User: The target is a DUF2971 domain-containing protein from Alphaproteobacteria, and the binder is a nanobody. Each chain is numbered sequentially.
Target sequence: MLDVTDPDTPIYRIFSKSRFLDLLRTRKNGLVNPAKWDDPFENFFLRASVTGPNGEVISISNLAKDWYGQCWTLHEDTDAMWRIYSPGTERDGIKVRTTIRKLFESLYDDADSFAALKYVIGTVSYETEAEIAAFMSGVTFQDIAFGGQATPFARLLCVKREAFAHEKEVRLLFQDLDPKRGANGVALFDFDVNGICDDVVLDPRLTETEAAALTDELKRAGCTLPIGRSPLYRVPAFSISLQ
Starting nanobody: DVQLVESGGGLVQAGGSLRLSCAASGFTYDSPYDYWGRQAPGKGREWVSGISWSGTKTAYASSVKGRFTISRDNAKNTLYLQMNNLKPEDTALYYCVKKGFYFDSGLWYNGGSDYWGQGTQVTVSS

Computed backbone of the complex, before any changes:
């Protein structure tokens, strides 16, 4: 099992090429409202509702509207990750490596020297439907509706069904207590890729020529990190004796 | 037991320099962000300079920018403040602060209490 109690454990994310180029140019990382996450399995509970004390029905998605997040993984390199996040014939996903601690460092707002910005970084818990139901029965409406450092609601945003346990997700979460920060479901924070990340890895399905061209493009865009290729589909050199 | 212990303060003439140190011990997890603050007689607390654990993010109050340099040595769990071209208005009790950094129930967060040192006195004579 992964050591999630060590904040220096490596974590990974594949960005689309266009988003990674934007990261390099703007030095801004976008955290996205859970309703806008690209993977519908990451937010299945947003389609649920809770019943308030007076019988009113309140959607979880409405309660989550002030939250923003970004998904990372503990997996160093998997076929599923490349096929999901580097799809199509382009295969131009850009995988970066960092740590929970460094990702947390990227969220401090230097312009607000004494402000205590409240951030949460959580490992995703993969539960059976019965376990999810038990967890949800213990969450009060007031915890959800009035949250500050709303640990139960942040924990709810870090739960997925057991069938998705292969993802080994880590979620960076922020509840926006200052509406100036978010726009159109995206909250932007300073993020110097070259200073926060440790390396870049390209899709293992690229040809040598394609990988070289993409590497040159990233370097021209200002990437100073080591750029490599995933060895995932490299054929091992071995022989079998037919005796 | 967690401890933050400042040292390096003292009496110095205007234009002089001092280097403050803050030794941290007993923390389970080093905070991603630490800072120096100061409190002059008759004034409230003032943030002076902050630094990320990796050292890649630093910030300074406008009153000290260009004169003070924050740094850290993570192997020694020590935070430093190099203070140059000191002025009488820099006279204050200087203290280090380690921002709260907690793990509970699968969640890392920066809520809760920060940790404060007792401070070291810096006095700048004219």
Every structure and outcome discussed here is computed, a judgement of how good the interface looks, with no experiment behind it. Take D30F/L107R first: position 30 is in CDR1 and 107 in CDR3. Gain, loss or neutral for predicted binding?

Reply: Loss, so the starting nanobody remains the working design. Binder Asp30 makes a backbone hydrogen bond to target Arg101; Phe30 instead packs on target Pro7, Arg101 and Phe104. Binder Leu107 packs on target Val120 and Arg155. Arg107 gains a hydrogen bond to the backbone of Thr123, but its positive charge lies near that of Arg155, a likely handicap. Binder Trp108 also loses its contacts with Val4 and Pro7. The two substitutions come together, so neither can be blamed alone.

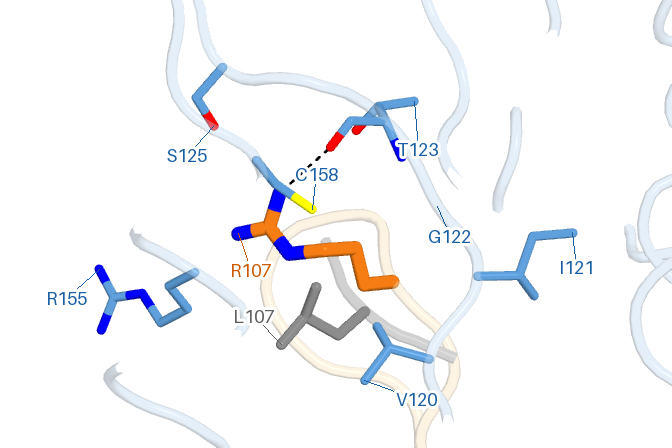
Binder L107R, with the old side chain in gray, the new one in orange and target residues including Val120, Thr123 and Arg155 in blue. Dashes in these pictures mark polar contacts in a single prediction; the text counts only contacts that most of the models share.

User: Next is Y33H/G111R, in CDR1 and CDR3. Is the predicted effect on affinity positive, negative or null?

Reply: Negative, and strongly so; the working design stays. Binder Tyr33 packs on target Tyr108, while Gly111 has no steady partner. The model finds no reliable placement for the variant, so its new contacts can't be read. One inference is that the smaller, more polar His33 covers Tyr108 less well, but Arg111 arrives at the same time and may share the blame.

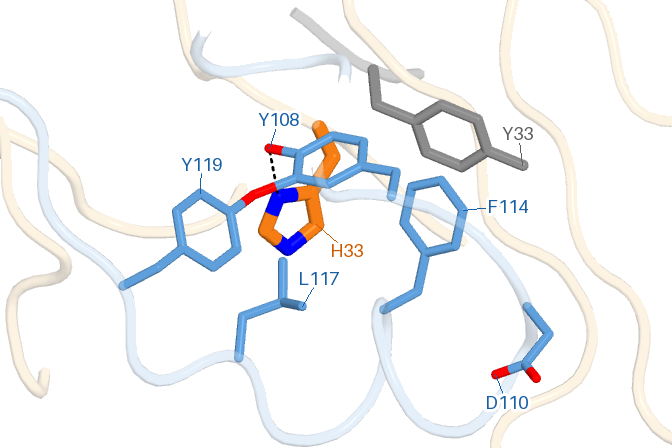
Binder Y33H beside target Tyr108, Asp110 and Phe114.

User: Now T56I/F103Y/Y109F, one substitution in CDR2 and two in CDR3. In the model, does this tighten or loosen the complex?

Reply: It tightens the predicted complex, and all three substitutions carry forward. Binder Thr56 makes only slight contact with the target, whereas Ile56 packs on Gly195 and Ile196. Phe103 packs on Thr5; Tyr103 keeps that contact, adds Val4 and forms a hydrogen bond with Asp3. Tyr109 has only light contacts, while Phe109 packs on Val120. A plausible reason is that greasy side chains at 56 and 109 suit their nonpolar neighbors and a hydroxyl at 103 suits Asp3, though the trial can't rank the three.

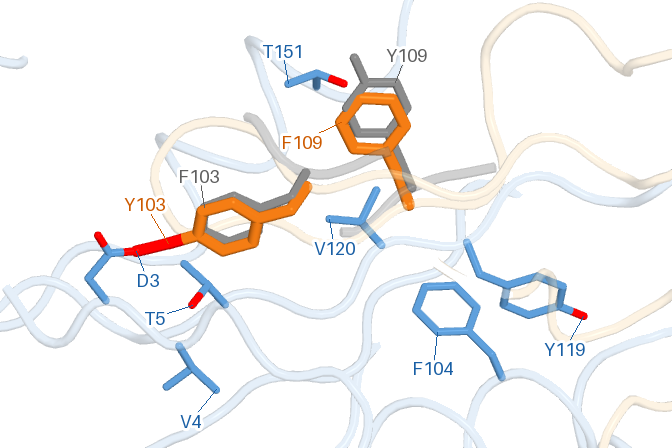
Binder F103Y and Y109F, near target Asp3, Val4, Thr5 and Val120.

User: How would you label Y29V/G111R/G112L, with one substitution in CDR1 and two in CDR3?

Reply: A predicted loss; the working design is unchanged. Binder Tyr29 forms a hydrogen bond with the backbone of target Thr5 and packs on Pro7. Val29 has no steady contact with the target, probably because it is smaller and lacks the hydroxyl. Gly111 and Gly112 only graze Lys118, and neither Arg111 nor Leu112 finds a lasting partner. The contacts point to position 29, but the trial doesn't isolate it.

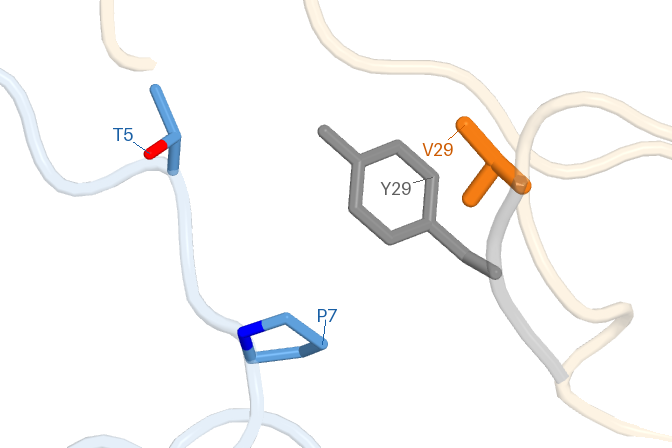
Binder Y29V next to target Thr5 and Pro7.

User: What about Y33I/K57Y/G106N, spread over CDR1, CDR2 and CDR3? Positive, negative or null for predicted affinity?

Reply: Negative, by a wide margin, and nothing is carried forward. In the working design, binder Tyr33 packs on target Tyr108, Lys57 forms hydrogen bonds with the backbone of Ser106 and Tyr108, and Gly106 pairs backbone to backbone with Thr123. The variant has no trustworthy pose, so what replaces these contacts is unknown. Ile33 and Tyr57 both lack what they replace, an aromatic ring and a positive charge, but the three changes can't be separated.

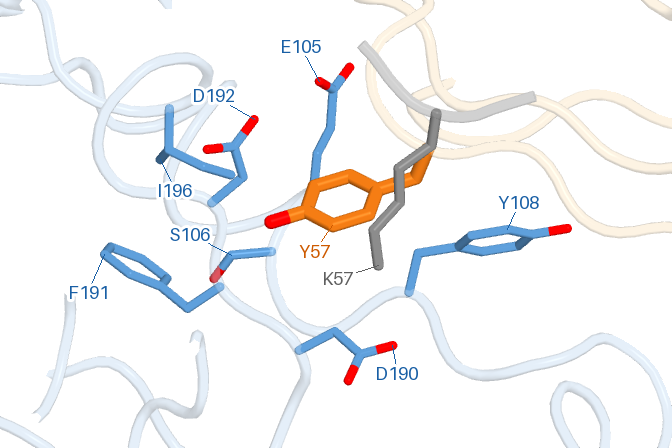
Binder K57Y near target Glu105, Ser106, Tyr108 and Asp190.

User: S52T is a single substitution in CDR2. Does it tighten or loosen the modelled complex?

Reply: It tightens it, and Thr52 joins the working design. Binder Ser52 already packs on target Glu105 and forms a hydrogen bond with it; Thr52 does both as well. The listed gains are elsewhere: binder Tyr33 now forms a hydrogen bond with Tyr108, and Tyr103 one with the backbone of Val4. Pro32 and Lys99 each lose a packing contact. Threonine's extra methyl group may help settle the loop, but the direct contacts don't show why.

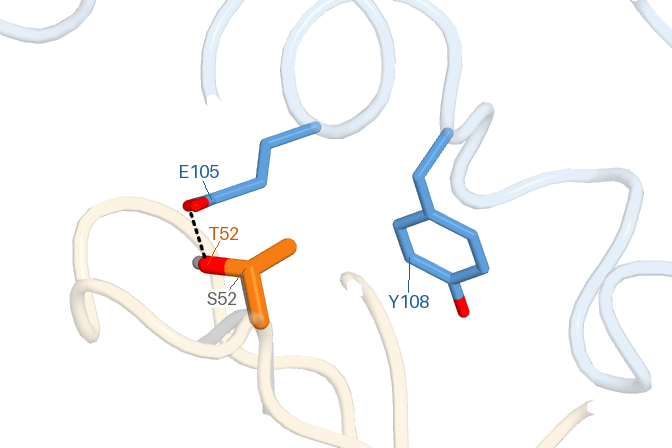
Binder S52T facing target Glu105 and Tyr108.

User: Y33R/K99R comes next, in CDR1 and CDR3. Gain, loss or neutral?

Reply: A large predicted loss, so Tyr33 and Lys99 stay. Binder Arg33 still packs on target Tyr108 but loses Tyr33's hydrogen bond to it and its contact with Ala115. Arg99 keeps Lys99's hydrogen bond to the backbone of Phe114 but no longer packs on Ala115. Contacts made by binder Thr52, Tyr103 and Asn110 disappear too. Swapping an aromatic ring for a charged chain at 33 is a likely contributor, though Arg99 can't be cleared.

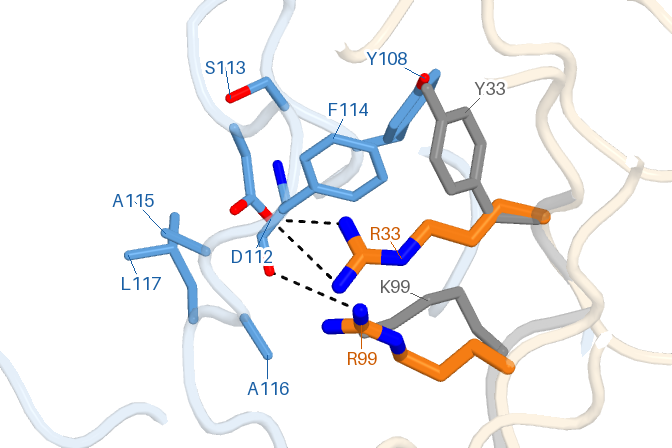
Binder Y33R and K99R around target Tyr108, Phe114 and Ala115.

User: I56V alone, in CDR2: what is the predicted effect on affinity?

Reply: Negative, so Ile56 is kept. Binder Ile56 packs on target Gly195 and Ile196; Val56 reaches only Gly195. Valine is one carbon shorter, which probably explains the missing contact. The hydrogen bonds from binder Thr52 to Glu105 and from Tyr103 to the backbone of Val4 are also absent.

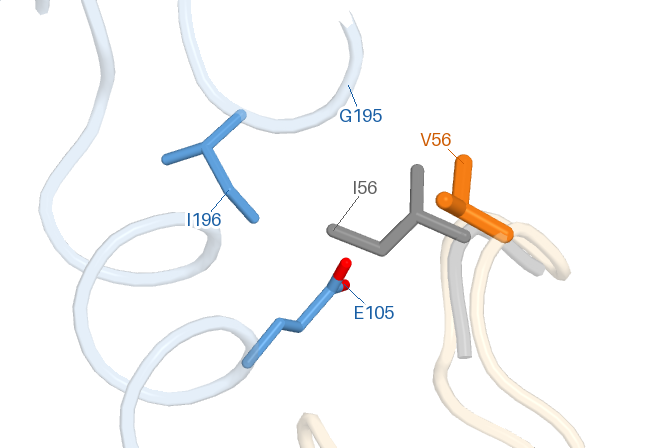
Binder I56V near target Glu105, Gly195 and Ile196.

User: And K57W, also alone in CDR2? Tighter or looser in the model?

Reply: Much looser, and Lys57 remains. Binder Lys57 packs on target Ser106 and Tyr108 and forms hydrogen bonds with the backbone of both. For Trp57 the model offers no dependable pose. The likely reason is that a bulky, uncharged ring can't stand in for lysine's slim, charged chain here.

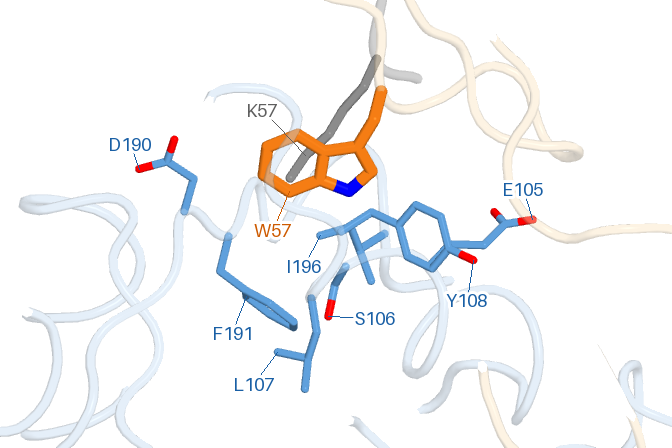
Binder K57W near target Ser106, Tyr108 and Asp190.

User: Then Y103P/N110D/G112R, all in CDR3. How do you label it?

Reply: A predicted loss, and a large one; none of the three is adopted. Binder Tyr103 packs on target Asp3, Val4 and Thr5, with hydrogen bonds to Asp3 and the backbone of Val4. Asn110 packs on Phe104, and its side chain forms hydrogen bonds with the backbone of Leu117 and Tyr119. Gly112 merely brushes Lys118. The variant's own placement is too uncertain to interpret. Pro103 can't supply tyrosine's ring or hydroxyl, a probable cost, but the shares of Asp110 and Arg112 are unknown.

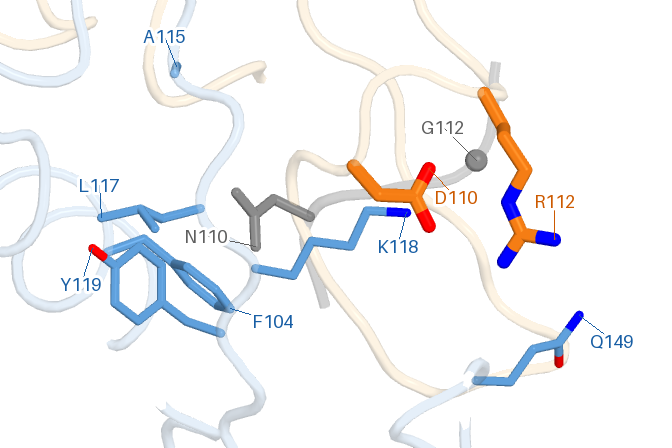
Binder N110D and G112R, with the variant laid onto the earlier design's pose, near target Phe104, Leu117, Lys118 and Tyr119.

User: I56V returns with a CDR3 partner, as I56V/F109M. Positive, negative or null?

Reply: Negative for predicted affinity; Ile56 and Phe109 stay. Binder Val56 again loses target Ile196. Met109 keeps Phe109's packing on Val120 and adds Thr151, so its local contacts look sound. Since I56V is also unfavorable alone, it may account for this result, leaving the effect of Met109 unresolved.

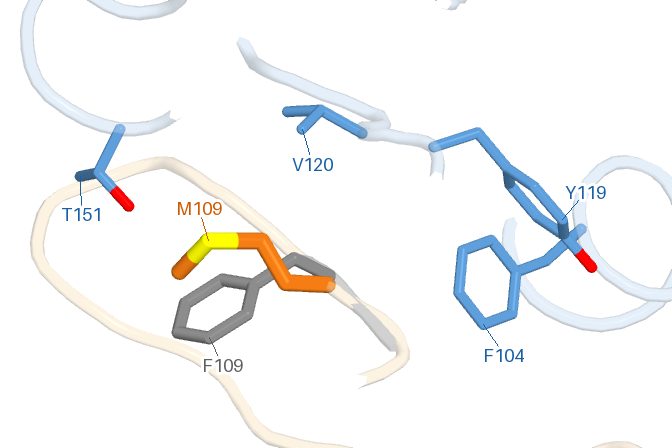
Binder F109M beside target Val120 and Thr151.

User: Consider F101V/G111T, both in CDR3. Does the modelled complex tighten or loosen?

Reply: It tightens, and both substitutions enter the working design. Binder Phe101 packs on target Pro7 and Phe104, whereas Val101 hardly meets Phe104. Gly111 has only a faint contact with Lys118; Thr111 packs on Lys118 and Gln149 and forms a hydrogen bond with the backbone of Gln149. Elsewhere, binder Asp30 gains a salt bridge with Arg101. The new contacts at 111 may outweigh those given up at 101, but the pair is not tested apart.

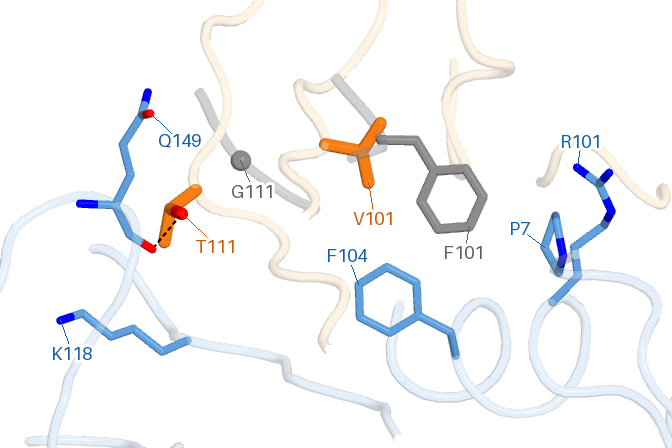
Binder F101V and G111T near target Phe104, Lys118 and Gln149.

User: L107R now stands alone on this working design. Gain, loss or neutral?

Reply: Predicted loss; Leu107 stays. Binder Leu107 packs on target Val120, Gly122, Arg155 and Cys158. Arg107 forms hydrogen bonds with Ser125 and the backbone of Thr123 and Cys158, yet gives up Val120 and again sits near the like charge of Arg155. That repulsion plausibly offsets the polar gains. Binder Thr111 also loses its contacts with Gln149.

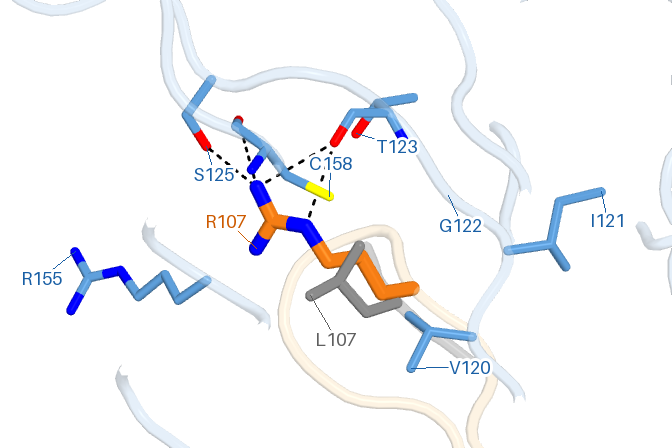
Binder L107R among target Val120, Thr123, Ser125 and Arg155.

User: What about D30F/K99P/L107R, in CDR1 and twice in CDR3? What happens to predicted affinity?

Reply: The effect is strongly negative, and the working design stands. Binder Asp30 has a salt bridge with target Arg101; Phe30 replaces it with packing on Pro7 and Phe104. Lys99 only skims Tyr108, and Pro99 has no steady contact. Arg107 gains hydrogen bonds to Ser125 and the backbone of Thr123 but loses Leu107's packing on Arg155. Losing the charge pair at 30 may add to the cost of L107R, which is unfavorable alone, though Pro99 could matter too.

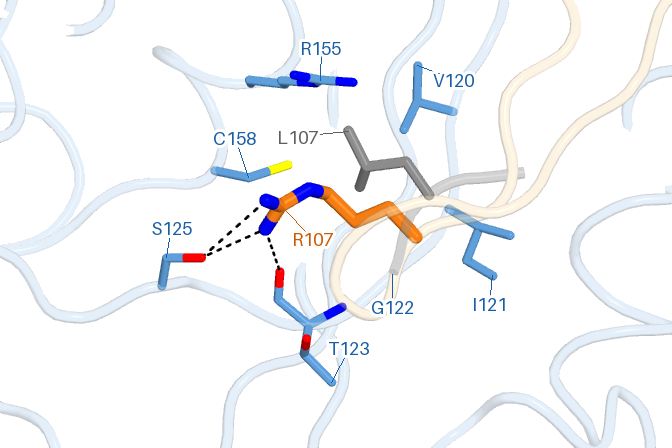
Binder L107R near target Val120, Gly122, Thr123 and Arg155.

User: Which design comes out best overall, and what does this target want from a binder?

Reply: The best is the working design carrying T56I, F103Y, Y109F, S52T, F101V and G111T, predicted to be far better than the start.
Final nanobody: DVQLVESGGGLVQAGGSLRLSCAASGFTYDSPYDYWGRQAPGKGREWVSGITWSGIKTAYASSVKGRFTISRDNAKNTLYLQMNNLKPEDTALYYCVKKGVYYDSGLWFNTGSDYWGQGTQVTVSS

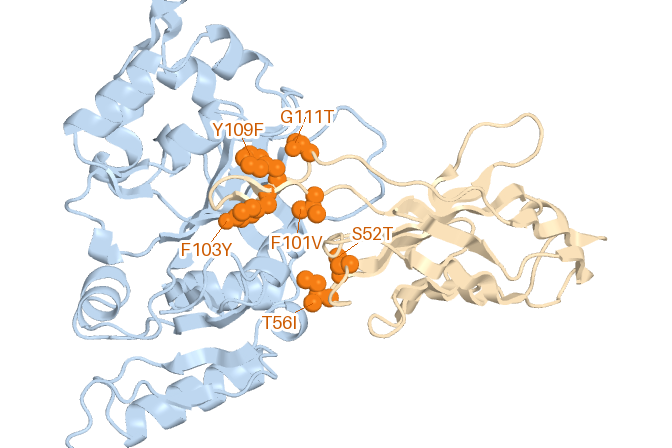
The whole complex, with the target in pale blue, the nanobody in pale orange and the side chains that differ from the start as orange spheres.

The predictions favor a slim, positively charged lysine at 57, reaching the backbone of target Ser106 and Tyr108; tryptophan there is strongly disfavored. They favor isoleucine over valine at 56, beside Ile196, and threonine over serine at 52, by Glu105. At 107 they favor greasy leucine; arginine, near target Arg155, is disfavored even alone.

Other lessons are less certain because the substitutions came together. Tyrosine at 33 looks valuable against Tyr108, as every design replacing it fares far worse. Tyrosine at 103, phenylalanine at 109 and threonine at 111 all belong to improved combinations, while arginine at 111 appears only in weaker ones. Asp30, facing Arg101, and Asn110, holding the backbone of Leu117 and Tyr119, also seem worth keeping. Above all, the predictions advise against adding positive charge near Arg155 or giving up the Tyr108 contacts, even when a replacement offers new hydrogen bonds.